Target, the iron donor protein CyaY from Buchnera aphidicola: MQMDNNQYHQLVDHVMLQIQNYLDFYINSHEIDCEIKYNMLIIEFKNKNQIIINKQEFLQEIWMATKDTGYHFQYKNQNWICKRTDINFWTIISQCCFLECNVPFYFNQKK

Starting nanobody, numbered sequentially along its chain: QVQLQESGGGLVQPGGSLRLSCTASESISRLLYIGWYRQISGKERELVARIIPVDDSIDYSDSVKGRFTITRDNTKNTVYLQMNSLKRGDTAVYYCNALRLGRGGDRDIWGQGTQVTVSS

Computed backbone of the complex, before any changes:
Amino acid sequence: MQMDNNQYHQLVDHVMLQIQNYLDFYINSHEIDCEIKYNMLIIEFKNKNQIIINKQEFLQEIWMATKDTGYHFQYKNQNWICKRTDINFWTIISQCCFLECNVPFYFNQKK
Amino acid sequence: QVQLQESGGGLVQPGGSLRLSCTASESISRLLYIGWYRQISGKERELVARIIPVDDSIDYSDSVKGRFTITRDNTKNTVYLQMNSLKRGDTAVYYCNALRLGRGGDRDIWGQGTQVTVSS
Repeated sequence: MQMDNNQYHQLVDHVMLQIQNYLDFYINSHEIDCEIKYNMLIIEFKNKNQIIINKQEFLQEIWMATKDTGYHFQYKNQNWICKRTDINFWTIISQCCFLECNVPFYFNQKK
Repeated sequence: QVQLQESGGGLVQPGGSLRLSCTASESISRLLYIGWYRQISGKERELVARIIPVDDSIDYSDSVKGRFTITRDNTKNTVYLQMNSLKRGDTAVYYCNALRLGRGGDRDIWGQGTQVTVSS
């Protein structure tokens, strides 16, 4: 079962805005820059390492690149799930950010 | 390199209990997950339970929900699997397993395994 292109973009745009909104609140405390550019979201940490999140429309996936490796996510049961680990997107991006900053990130949780 | 040391396996009657321990050589908070897989003879390894430290969520396989409980002690870098109401079908080698994200791809980490036998 595949989404149409409009549904795909709406879901991924929501993910990117959620990241941007969280980091906008967070940025003043930890010197993290976040920019949405075309079909990419770029997170830049104080040490200049980056996390880059791309739309992959033809595959209906989210791709995330770190300095170390890449992750590919499929939409399953209303969640974005990493194809390699079966762990959801929010958990993986939170861990990646924690490894860069040594402080916790709670993208998908209410305070 | 992260290492995992398991203990606590053994022989138990149906309905009995065992507690497994797994100690990591570094902080559990740096792992994407840590927990337990098991391998029933002649089958592939299957997830039993795991903790995801970044958000404290816990995943259980359906076959153990309500009977097994995973907990952690961060000060000892240890996770515990309390296994209650054991059944003959729980007989397996239980492996502590963790995944560390990082350089050169993710590093899948396994303990040596501990035998759990449920037999009357």

All structures and binding outcomes here are computer predictions, not measurements.

## Design 1: R103->W

R103->W, in the binder's CDR3, is expected to leave affinity about the same. Arginine only grazes target D68, while tryptophan rests against neighboring K67, an exchange that brings no evident benefit. The starting sequence remains the current lead.

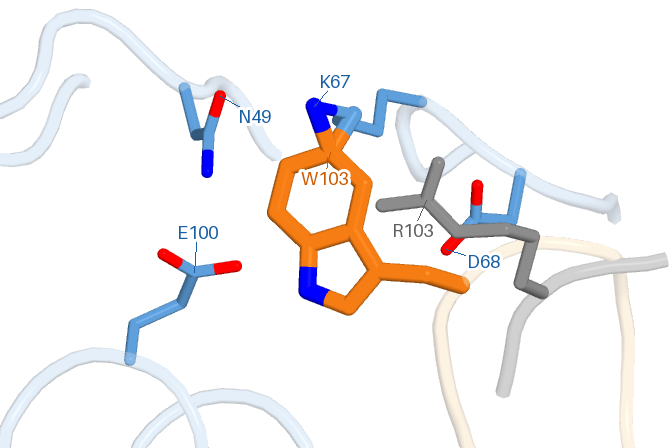
R103->W near target N49, K67, D68 and E100, with the old side chain gray, the new one orange and target residues blue. The close-ups each come from a single predicted structure, whose polar contacts are dashed; only those that persist from model to model count as bonds in the text.

## Design 2: D106->S

D106->S, also in CDR3, is expected to reduce affinity. Aspartate forms a hydrogen bond with target Y71 and a salt bridge with target R84. The serine variant has no reliable pose, but a shorter, neutral side chain cannot supply that charge pairing, which probably explains the loss. D106 stays.

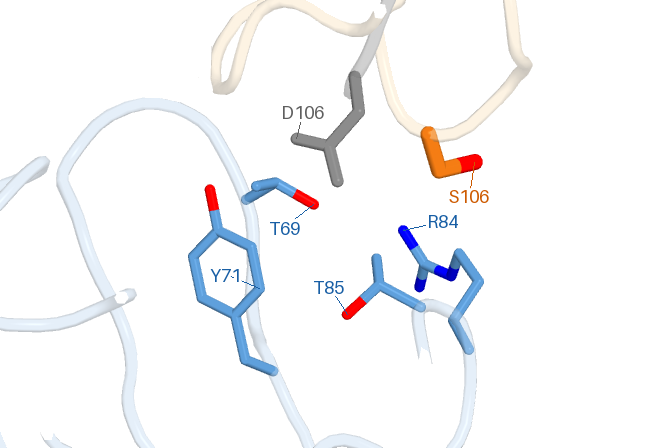
D106->S beside target T69, Y71, R84 and T85.

## Design 3: L32->K, D55->E, L101->F

Combining L32->K in CDR1, D55->E in CDR2 and L101->F in CDR3 is expected to reduce affinity sharply. In the current lead, L32 lies against target I87 and Q95, D55 hydrogen-bonds to target T91, and L101 meets target Y71 and Q95. The variant cannot be placed with confidence. A charge beside I87 may be costly, but the effects are inseparable, and all three changes are dropped.

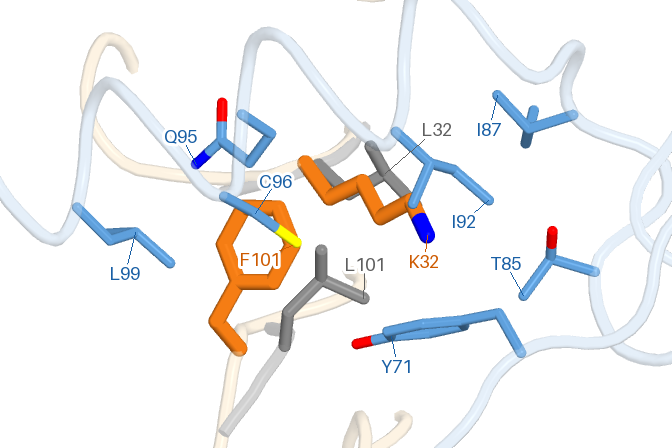
L101->F and L32->K overlaid on the earlier pose, near target Y71, I87, Q95 and L99.

## Design 4: R103->Y

With R103->Y, affinity is expected to rise. Arginine's marginal contact with target D68 disappears, and tyrosine makes no persistent contact of its own, so the contacts do not explain the gain. This design becomes the current lead.

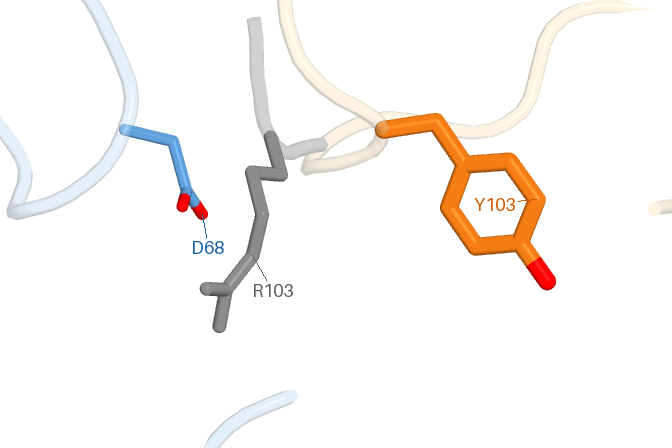
R103->Y near target D68.

## Design 5: L101->V

A large reduction in affinity is expected from L101->V. Leucine spans target Y71 on a strand and Q95 on a helix, whereas the valine variant finds no dependable pose. The shorter side chain may leave that space underfilled in this version of the binder. The current lead is unchanged.

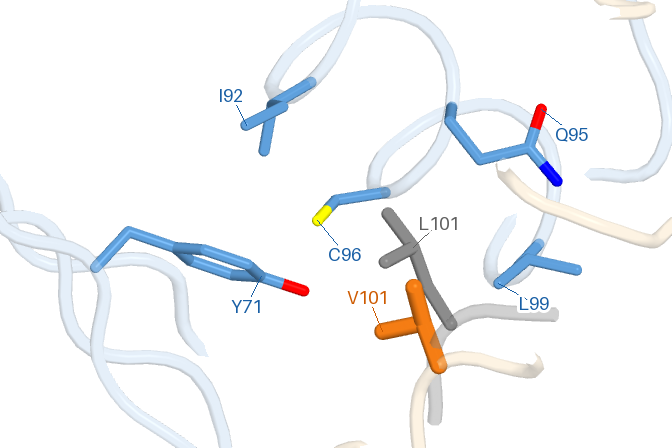
L101->V among target Y71, I92, Q95, C96 and L99.

## Design 6: V54->R

V54->R, in CDR2, is expected to enhance affinity. Like valine, arginine lies against target helix residues T91 and S94, and it adds a hydrogen bond to Q95. Its long stem and polar tip seem suited to this polar surface. Elsewhere, binder R50 gains a hydrogen bond to the backbone of target T85, and both R50 and binder I52 now meet target I87. The change is carried forward.

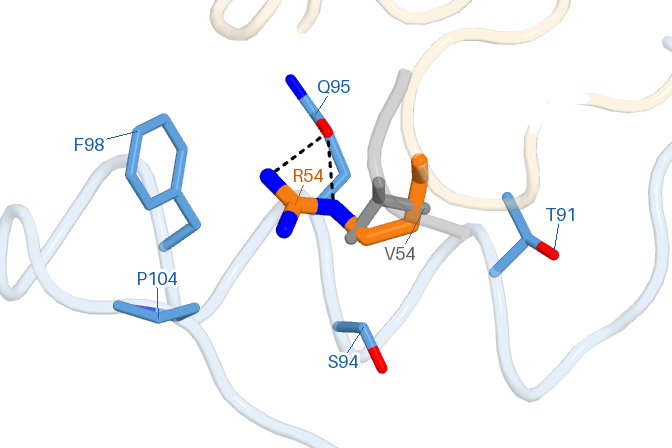
V54->R beside target T91, S94, Q95 and F98.

## Design 7: L32->V, R100->M, L101->P

Together, L32->V, R100->M and L101->P are expected to weaken binding greatly. In the current lead, L32 sits among target I87, I92 and Q95, R100 in CDR3 touches target L99, and L101 meets target Y71 and Q95. No trustworthy pose emerges for the variant. Smaller side chains could loosen the fit and proline could distort CDR3, though no single change can be blamed. None is kept.

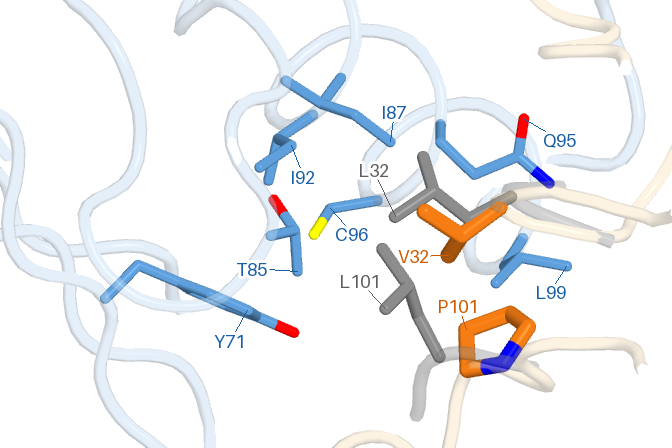
L32->V and L101->P overlaid on the earlier pose, near target Y71, I87, I92 and Q95.

## Design 8: L32->D

L32->D is expected to reduce affinity severely. Leucine nestles against target I87, I92 and Q95, while the aspartate variant's placement is uncertain. Burying a short, charged group beside isoleucines would sacrifice nonpolar contact and strip away its water, a likely reason for the decline. L32 is retained.

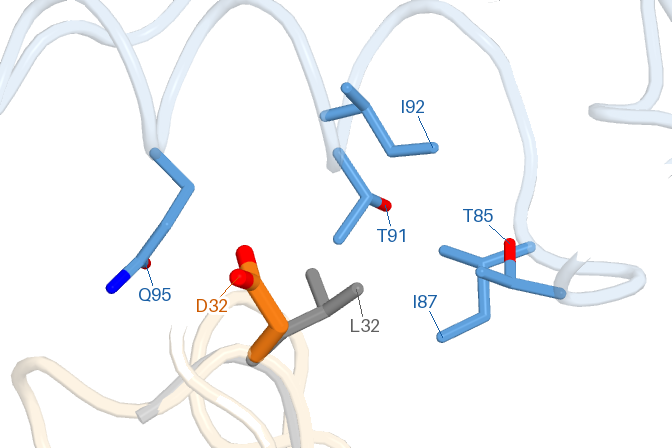
L32->D overlaid on the earlier pose, near target I87, I92 and Q95.

## Design 9: R30->Y, L101->V, G104->S

The combination of R30->Y in CDR1 with L101->V and G104->S in CDR3 is expected to enhance affinity. Y30 keeps arginine's backbone hydrogen bond to target Q95 and its contact with L99, gives up a hydrogen bond to N102, and reaches F98, a natural partner for an aromatic ring. V101 still touches target Q95 but trades Y71 for C96. S104 only brushes target K67 and D68, losing glycine's backbone hydrogen bond to D68.

Binder Y103 now settles against target N49 and Q50 and hydrogen-bonds to the Q50 backbone, while binder D55 loses its bond to target T91. No change can take sole credit. Since L101->V alone was unfavorable in design 5, its effect apparently depends on the surrounding sequence. All three changes enter the current lead.

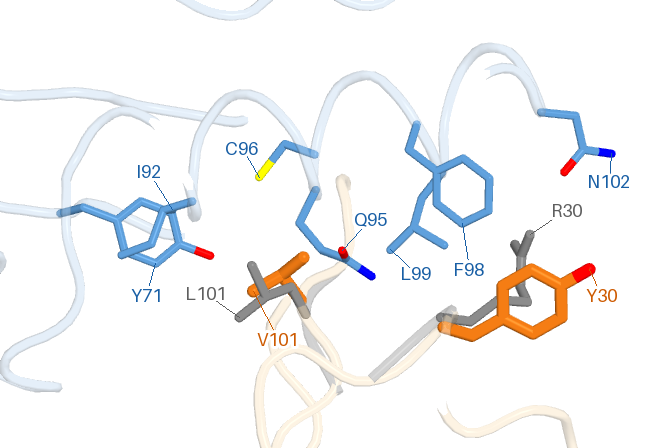
R30->Y and L101->V near target Y71, Q95, C96, F98, L99 and N102.

## Design 10: Y103->R

Reverting with Y103->R is expected to lower affinity steeply. Tyrosine now lies along target N49, Q50, T66 and K67 and hydrogen-bonds to the Q50 backbone, while its own backbone bonds to T66 and to the main chain of K67 and D68. Arginine instead touches target L99 and forms salt bridges with D68 and E100. These apparently cannot compensate for the lost network, so Y103 stays.

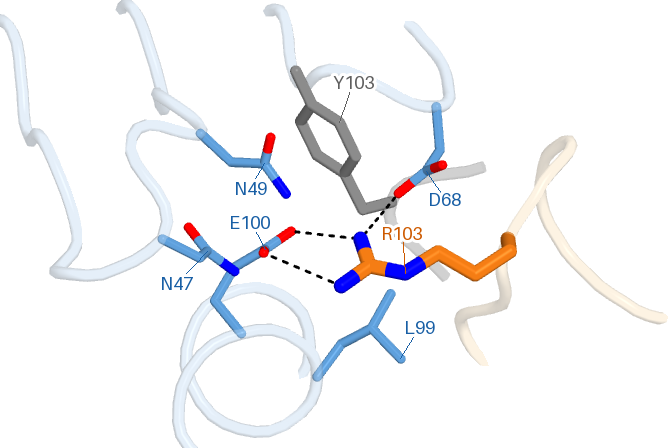
Y103->R near target N49, D68, L99 and E100, with the old binder overlaid on the new pose.

## Design 11: L32->M, Y103->W, S104->K

Affinity is expected to fall sharply with L32->M, Y103->W and S104->K. The changes alter leucine's fit against target I87, I92 and Q95, enlarge the ring beside target N49 and Q50, and put a positive charge where serine skims target K67 and D68. Without a credible pose, their contributions remain unresolved. The current lead stands.

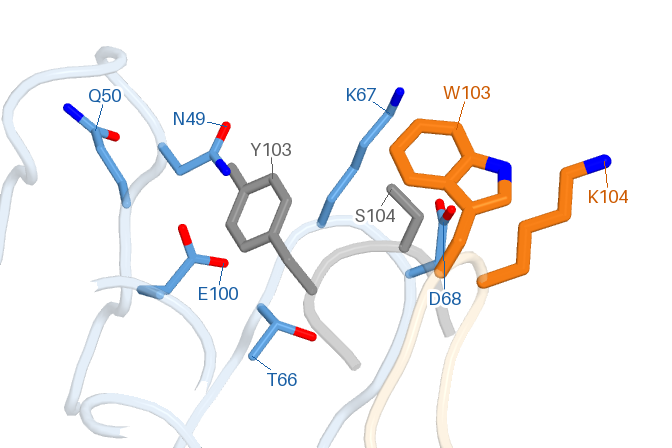
Y103->W and S104->K overlaid on the earlier pose, near target N49, Q50, K67 and D68.

## Design 12: Y103->G

Y103->G is expected to reduce affinity heavily. Glycine makes only glancing contact with target K67, D68 and E100. Tyrosine's backbone hydrogen bonds vanish along with its side-chain contacts, suggesting that the ring helps hold CDR3 against the target loop. The change is discarded.

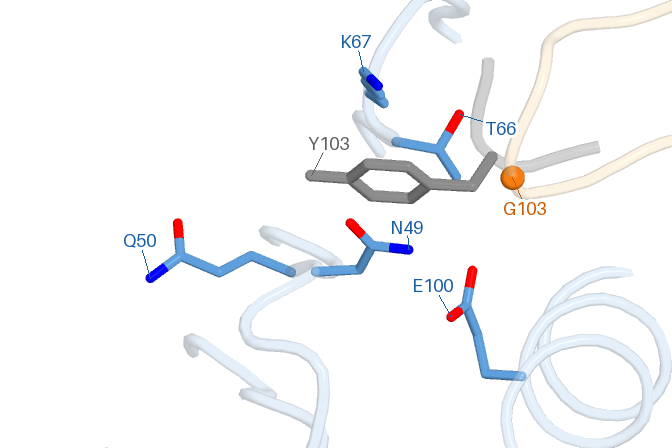
Y103->G near target N49, Q50, T66, K67 and E100.

## Design 13: Y103->I

Y103->I is expected to reduce affinity, though less than glycine does. Isoleucine contacts target F45, N49, I51 and E100 and preserves the main-chain hydrogen bond with K67, while binder R100 gains contact with target L99. The bonds to target Q50, T66 and D68 are lost. Nonpolar bulk seems to replace only part of what tyrosine provides, and Y103 remains.

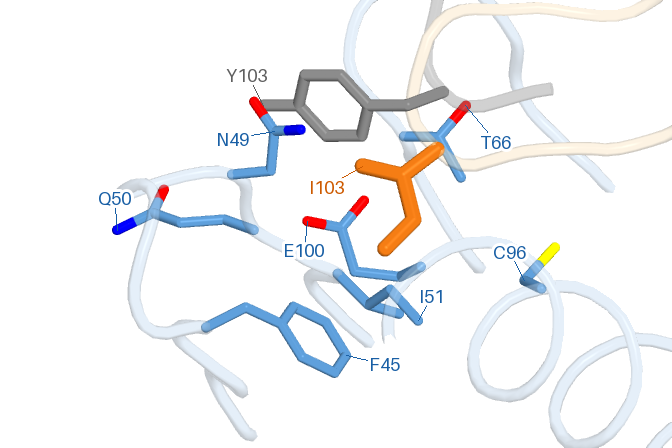
Y103->I among target F45, N49, Q50, I51 and E100.

## Design 14: R50->L

A major loss of affinity is expected for R50->L in CDR2. Arginine rests against target I87 and donates a hydrogen bond to the backbone of target T85. The leucine variant lacks a convincing pose. Leucine could suit I87, but its side chain cannot form the bond, which may account for the result. R50 is kept.

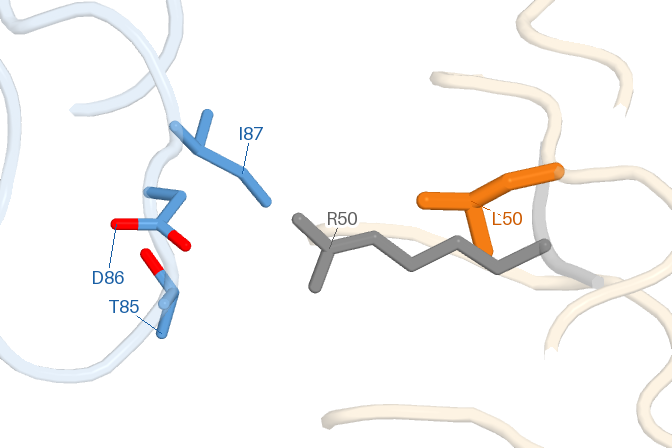
R50->L beside target T85, D86 and I87.

## Design 15: L31->Q

L31->Q, in CDR1, is expected to reduce affinity drastically. Leucine has only slight contact with target Q95, yet the glutamine variant cannot be positioned reliably. Direct contacts do not explain so large an effect; L31 may instead support the shape of CDR1. The change is not adopted.

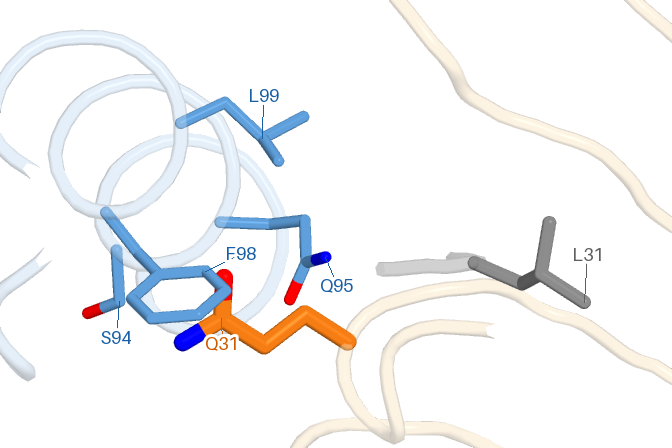
L31->Q overlaid on the earlier pose, near target S94, Q95, F98 and L99.

## Design 16: R54->I

With R54->I, much weaker binding is expected. In the current lead, arginine lies along target T91 and S94 and now hydrogen-bonds to the backbone of F105. Isoleucine retains only the S94 contact. As with the original valine, a short, branched, nonpolar side chain seems to lack the reach and hydrogen bonding this site favors. R54 stays.

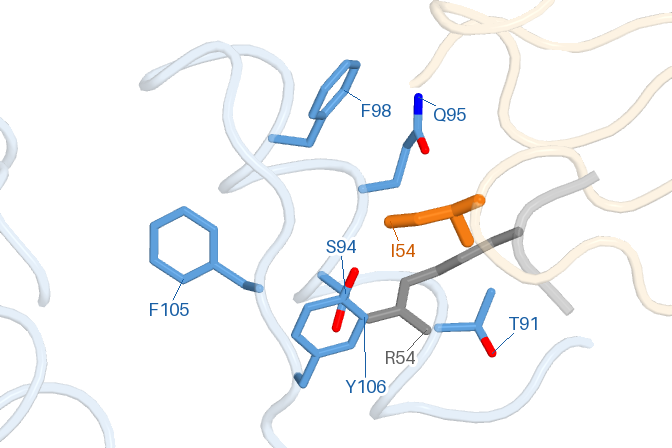
R54->I near target T91, S94, F105 and Y106.

## Design 17: R50->S, V101->I, Y103->N

R50->S, V101->I and Y103->N are jointly expected to reduce affinity greatly. The changes shorten the side chain that reaches target T85 and I87, add bulk beside target Q95 and C96, and remove the ring lying against target N49 and Q50. The variant's pose is uncertain. Earlier substitutions make positions 50 and 103 plausible causes, while V101->I cannot be judged separately. None is carried forward.

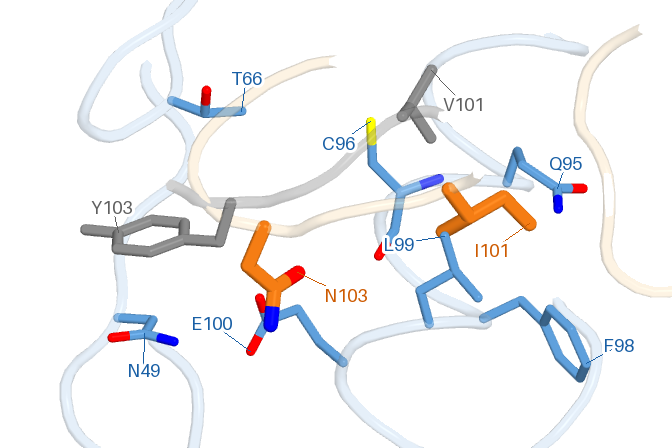
Y103->N and V101->I overlaid on the earlier pose, near target N49, T66, Q95 and C96.

## Overall result

Design 9 is the best overall, carrying R30->Y, V54->R, L101->V, R103->Y and G104->S relative to the start. It is expected to bind far more strongly than the starting nanobody, and its interface is predicted with confidence.

Final sequence: QVQLQESGGGLVQPGGSLRLSCTASESISYLLYIGWYRQISGKERELVARIIPRDDSIDYSDSVKGRFTITRDNTKNTVYLQMNSLKRGDTAVYYCNALRVGYSGDRDIWGQGTQVTVSS

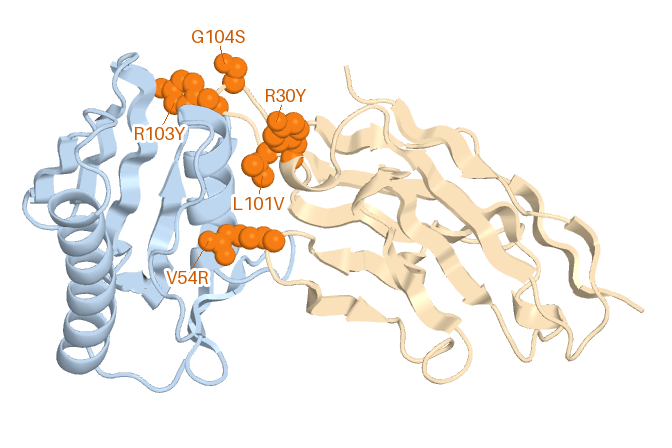
The final complex, with the target pale blue, the binder pale orange and side chains that differ from the start as orange spheres.

## What the target favors

The predictions favor a binder that covers the target helix around Q95 and the loop around I87. Binder L32 supplies nonpolar contact with I87, I92 and Q95, with binder Y33 and I52 also meeting I87. Binder Y30 against target F98 and L99, and V101 against target Q95 and C96, belong to the favored design, although their benefit appears only in a combined change.

Around this core, the predictions favor specific polar partners. Long hydrogen-bond donors, the arginines at binder positions 50 and 54, reach the backbone of target T85 and F105. An acidic residue at binder position 106 pairs with target R84 and Y71. Tyrosine is preferred at binder position 103, where it combines ring contact and hydrogen bonding along target N49, Q50 and T66 to D68.

The predictions argue against a charge at binder position 32, shorter nonpolar residues at 50 or 54, removing the acid at 106, and replacing Y103, even with a residue that gains salt bridges. They also disfavor glutamine in place of L31, despite how little that leucine touches the target.